A helical minibinder for a DinB family protein

A tryptophan, with its broad, mostly nonpolar ring, is the landmark of the site we are looking at. It belongs to our target, a DinB family protein from Bacillota, and lies on a largely helical surface that mixes hydrophobic and polar side chains. Facing it is a minibinder of 84 residues.

The target sequence is: MKKEILFQLDIVWQLFEYHCHDLSEKEAMWCKTFQGLQIRKSDDKWEADWPDTENYAIGPASIAWIMWHIIYWWKNVLRASKNKKTMAKEDVIWPGSVELAIDEIRKCHKEWIEFVEALSDEELNSEKMCKWPFEGQTMYSLILWLNVEFMKNVAEIGSVRFLYATIEQ

The starting binder is: MTSDEILKKLEEALKTAKGFKKFLIKAEIKSVKIAQFIVKRKEEYQKDPEKAKKNKQFLLDVDRYVKNNLIFSHFSAGLGYILN

All the structures and binding effects here come from a prediction model, and none is a laboratory measurement. Each variant is built on, and compared with, the best design so far, which we call the template. The residues being replaced are always the binder's, and the partners they touch are the target's.

We begin with Ala77 to Val, in a binder loop where the alanine only grazes Glu54, His69, Trp73 and Glu149. Predicted binding is essentially unchanged. The valine reaches the target's landmark tryptophan, Trp145, but that contact brings no evident benefit, and the template keeps alanine.

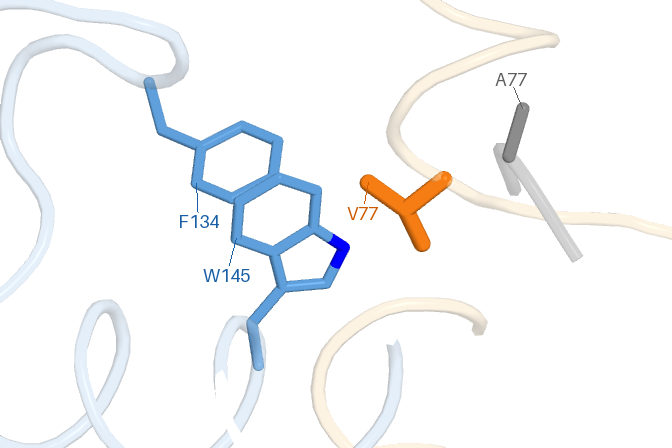
Ala77 to Val near Phe134 and Trp145, with the old binder overlaid on the new pose, the old side chain gray, the new one orange and target residues blue. Here and below, any dashes link polar atoms that lie close in one sampled model; the description keeps to bonds found in a majority of the models.

On the binder's second helix, Val39 rests against the target's Phe7, and the replacement is Val39 to Glu. This variant ranks far worse. The model finds no reliable way to dock it, perhaps because a negative charge is unwelcome at this edge of the site.

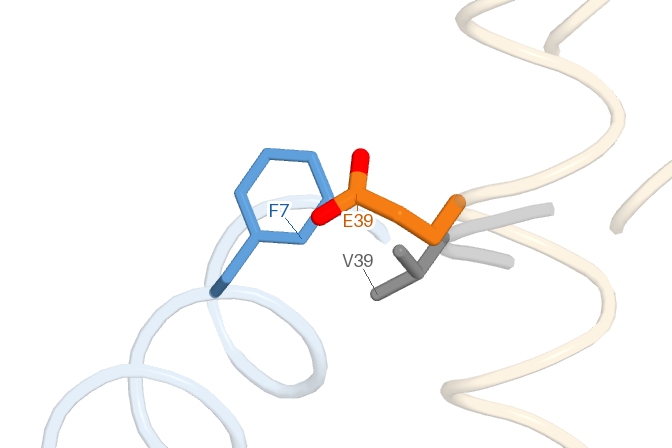
Val39 to Glu, with the target's Phe7.

Its neighbor Ile38 lies against Phe7, Gln8 and Ile11, and here we take Ile38 to Glu. The replacement is predicted to impair binding severely. The complex has no dependable arrangement, probably because a carboxylate would have to give up water to sit among these largely nonpolar partners.

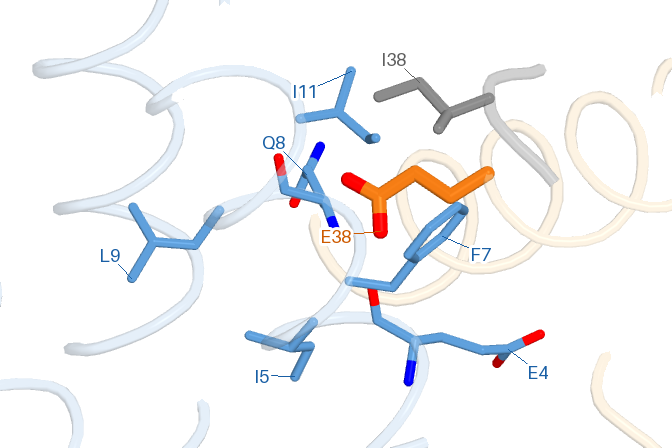
Ile38 to Glu, overlaid on the earlier pose, near the target's Phe7, Gln8 and Ile11.

The target's Ile11 is also covered by Phe58, from the binder's third helix. With Phe58 to Arg, predicted binding is sharply reduced. The binder's placement becomes uncertain, which suggests that a flexible, charged side chain cannot stand in for the ring over this hydrophobic spot.

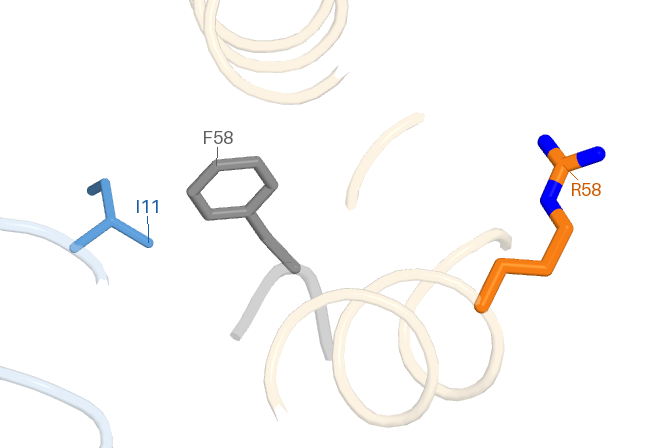
Phe58 to Arg, overlaid on the earlier pose, with the target's Ile11.

Now consider Ile38 to Val, which trims a methyl group from the side chain touching Phe7, Gln8 and Ile11. It ranks worse, though by less than glutamate does. Again the docking is uncertain. Taken together, the two variants suggest that this position needs isoleucine's reach as well as its nonpolar character, and the starting design remains our template.

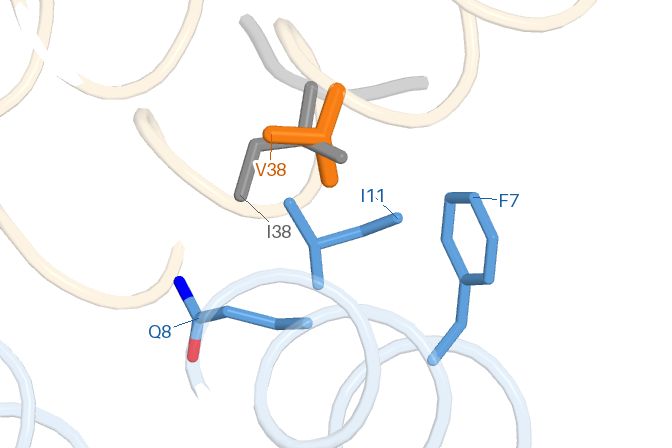
Ile38 to Val, with the target's Phe7, Gln8 and Ile11.

The next variant combines Glu28 to Leu with Ala35 to Ile, both on the second helix. Glu28 hydrogen bonds to Ser141 and leans on it and on Leu144, while Ala35 touches Gln8. The pair is predicted to improve binding and becomes the template. Leu28 gives up the hydrogen bond, stays against Ser141 and Leu144, and adds Trp145. Ile35 extends beyond Gln8 to Met1, Glu4 and Ile5, and elsewhere the binder's Leu70 picks up Met151. Fuller nonpolar packing is the likely reason, but we cannot divide the credit between the replacements.

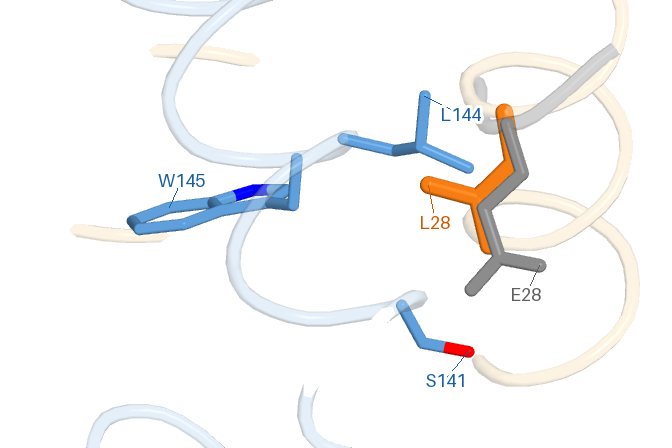
Glu28 to Leu, with the target's Ser141, Leu144 and Trp145.

Earlier along that helix, Lys21 only brushes Gln137, and we change Lys21 to His. This is predicted to be harmless, but no help either. Histidine makes the same glancing contact, so the position seems to contribute little, and lysine stays.

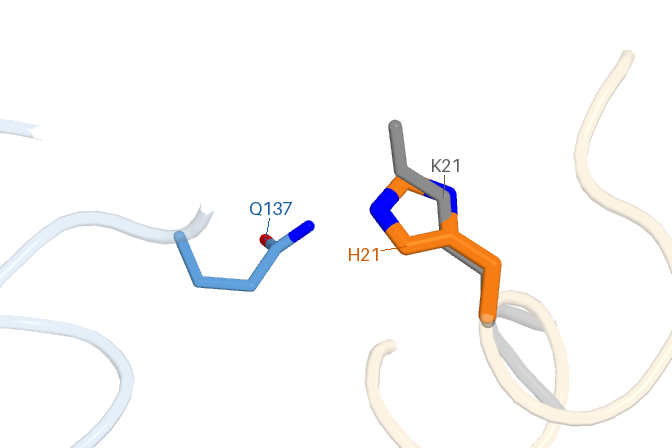
Lys21 to His, with the target's Gln137.

On the binder's first helix, Ile6 touches the target's Met1. The variant with Ile6 to Met is superior by the score, and we carry it forward. Methionine keeps that contact and also reaches Tyr140, plausibly because its longer, unbranched chain can stretch to the aromatic ring. Elsewhere, the binder's Phe72 gains contact with Ala155 and its Val32 loses contact with the target's Met1.

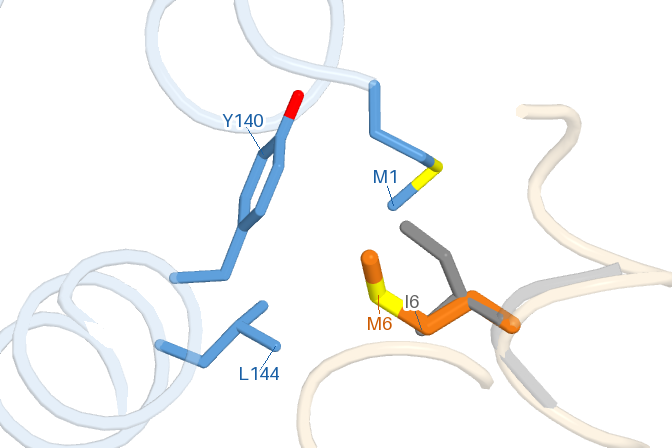
Ile6 to Met, with the target's Met1, Tyr140 and Leu144.

Toward the end of the third helix, we pair Leu70 to Glu with Phe72 to Leu. Leu70 sits on Met151 and Lys152, and Phe72 on Ala155, Glu156 and Ser159. Predicted binding is greatly reduced, and no trustworthy pose emerges. A charge against the methionine could be responsible, as could the loss of the ring, or both.

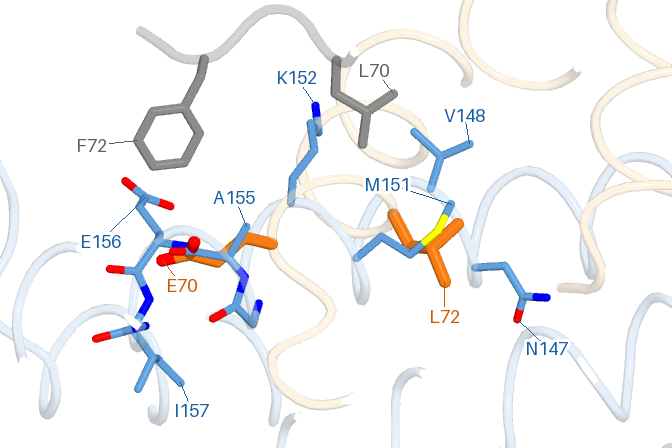
Leu70 to Glu and Phe72 to Leu, overlaid on the earlier pose, near the target's Met151, Lys152, Ala155 and Glu156.

Another variant joins Ser31 to Asn with Leu60 to Glu. Ser31, in the middle of the second helix, hydrogen bonds to Gln8 and to the backbone of Leu144, against which it also nestles. Leu60, on the third helix, lies on Tyr18. The combination ranks far worse, and the model cannot place it with confidence. Asparagine may be too large for the serine's bonding geometry, and glutamate may cover the tyrosine poorly, but neither is tested alone.

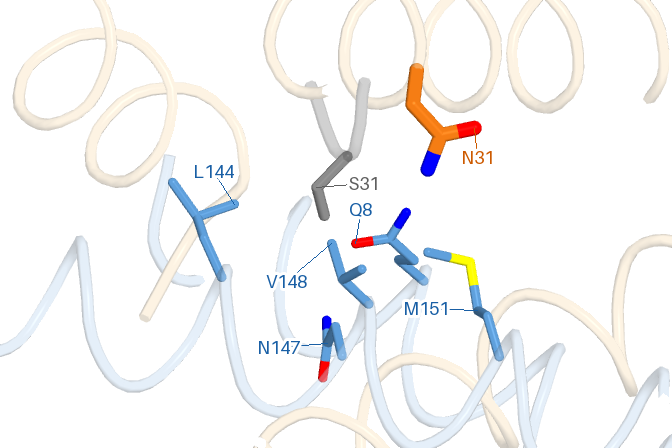
Ser31 to Asn, overlaid on the earlier pose, near the target's Gln8, Leu144 and Asn147.

Then come Leu24 to Asp and Leu59 to His. Leu24, on the second helix, fits against Phe134, Gln137 and Trp145, while Leu59, on the third, meets Gln14 and Leu15. Together the replacements are predicted to be very harmful. No convincing complex forms in the model. Each puts a polar group on a partly hydrophobic surface, so either could account for the loss.

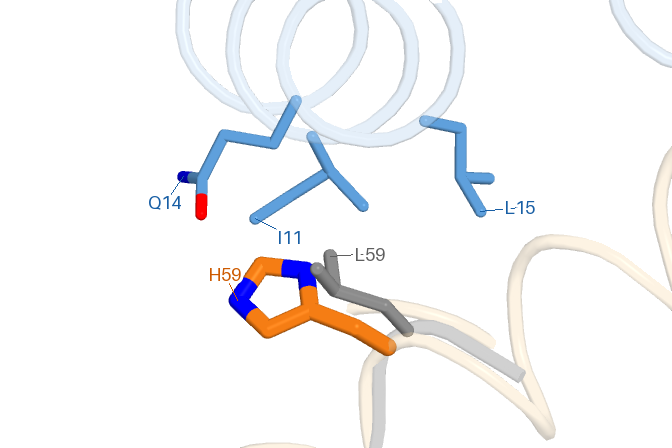
Leu59 to His, overlaid on the earlier pose, with the target's Ile11, Gln14 and Leu15.

Val66, on the third helix, touches the target's Met151, and Val66 to Ile lengthens it by one carbon. The variant ranks better and takes over as the template. Isoleucine has the same partner, while the binder's Val39 eases away from Phe7 and its Phe72 from Ala155. A snugger fit against the methionine is possible, but the contacts alone do not explain the gain.

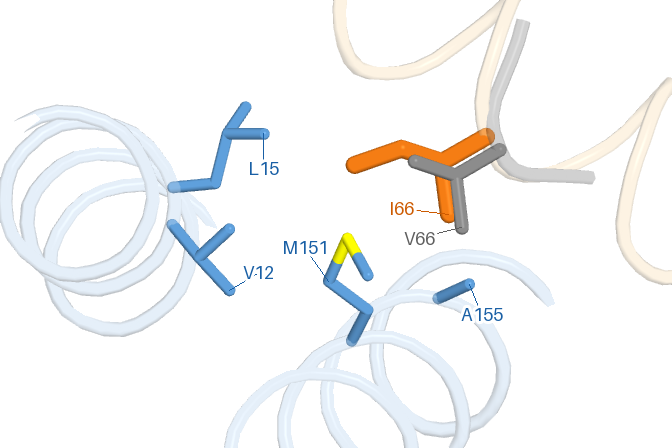
Val66 to Ile, with the target's Val12, Leu15, Met151 and Ala155.

On the same helix, Asn55 hydrogen bonds to Gln14. After Asn55 to His, the design ranks about level with the template. Histidine preserves the bond, and far along the chain the binder's Ile82 meets Pro133. Either polar side chain appears able to do this job, and asparagine is retained.

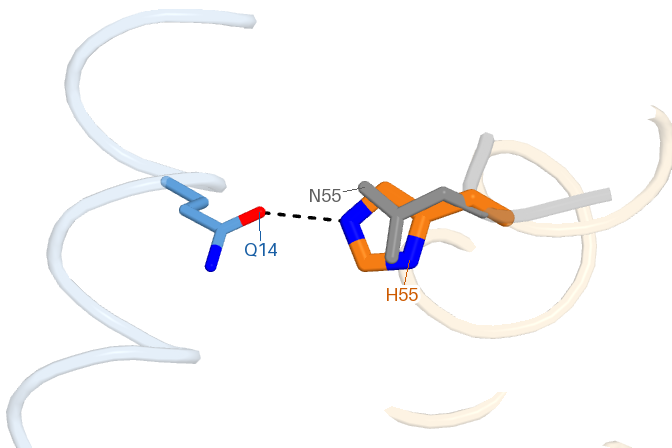
Asn55 to His, with the target's Gln14.

We return to Val39 to Glu, this time with Asp63 to Glu. In the present template Val39 only skims Glu4 and Phe7, while Asp63, on the third helix, touches Leu15 and hydrogen bonds to His19. This variant is far inferior by the score. It does dock: Glu63 keeps the aspartate's interactions, the binder's Leu59 gains Ile11, and Glu39 lies against the target's Glu4. Repulsion between like charges would fit both variants carrying Glu39, although the longer side chain at 63 may contribute here.

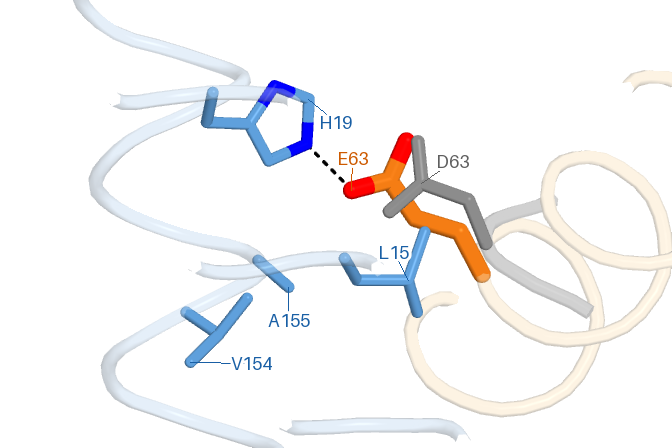
Asp63 to Glu, with the target's Leu15, His19, Val154 and Ala155.

Now we combine Ser31 to Tyr with Ile66 to Phe. The serine bonds to Gln8 and the Leu144 backbone, and the isoleucine rests on Met151. The pair is predicted to impair binding heavily, leaving no credible pose. One or both rings probably crowd the interface. Both variants that enlarge Ser31 fare badly, though each carries a second replacement.

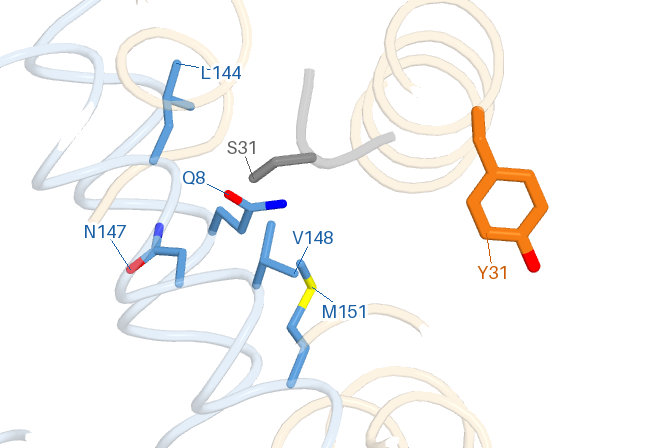
Ser31 to Tyr, overlaid on the earlier pose, near the target's Gln8, Leu144, Val148 and Met151.

We also revisit Ala77 to Val, with the loop alanine now resting on Lys152. Predicted binding is about the same. Valine makes only faint contact with the lysine, and as before the position seems indifferent to the swap, so alanine stays.

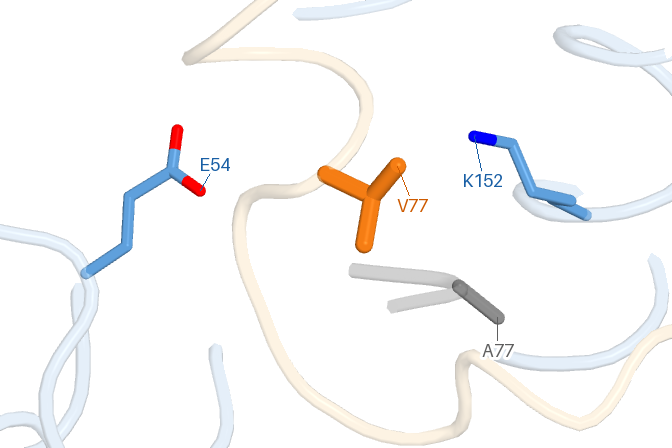
Ala77 to Val, with the old binder overlaid on the new pose, beside the target's Glu54 and Lys152.

The best design overall therefore carries Ile6 to Met, Glu28 to Leu, Ala35 to Ile and Val66 to Ile. It ranks far better than the start, and its interface is predicted with confidence.

Its sequence is: MTSDEMLKKLEEALKTAKGFKKFLIKALIKSVKIIQFIVKRKEEYQKDPEKAKKNKQFLLDVDRYIKNNLIFSHFSAGLGYILN

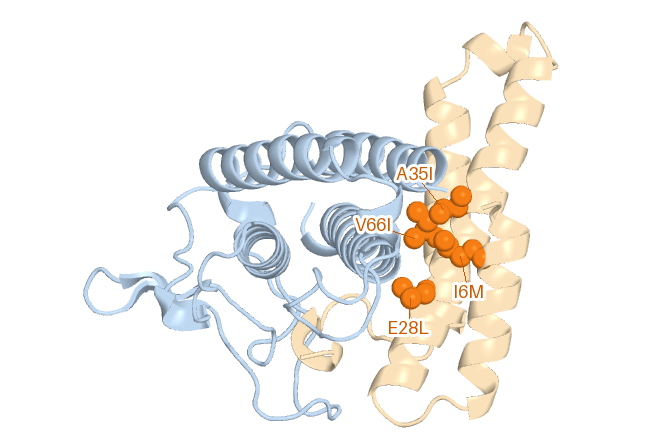
The final complex, with the target pale blue, the binder pale orange and the side chains that differ from the start as orange spheres.

So what does this target want? The predictions favor well-fitted nonpolar side chains along the binder's second and third helices. Ile38 and Phe58, covering the target's Phe7 and Ile11, have direct support from single replacements, as do Ile66 against Met151 and, from the first helix, Met6 against Tyr140. Leu28 near Trp145 and Ile35 near Ile5 are favored as a pair. Leucines at 24, 59, 60 and 70, and Phe72, look worth keeping, though the evidence comes only from double replacements.

Among the polar positions, the models favor keeping a small serine at 31 for Gln8 and the Leu144 backbone, Asp63 for His19, and either asparagine or histidine at 55 for Gln14. Positions 21 and 77 tolerate the swaps tried. The predictions argue against charges at 38 and 58, glutamate at 39, shortening Ile38, and placing aromatic rings at 31 and 66 together. Modest added nonpolar reach, where there is room for it, is what they most often reward.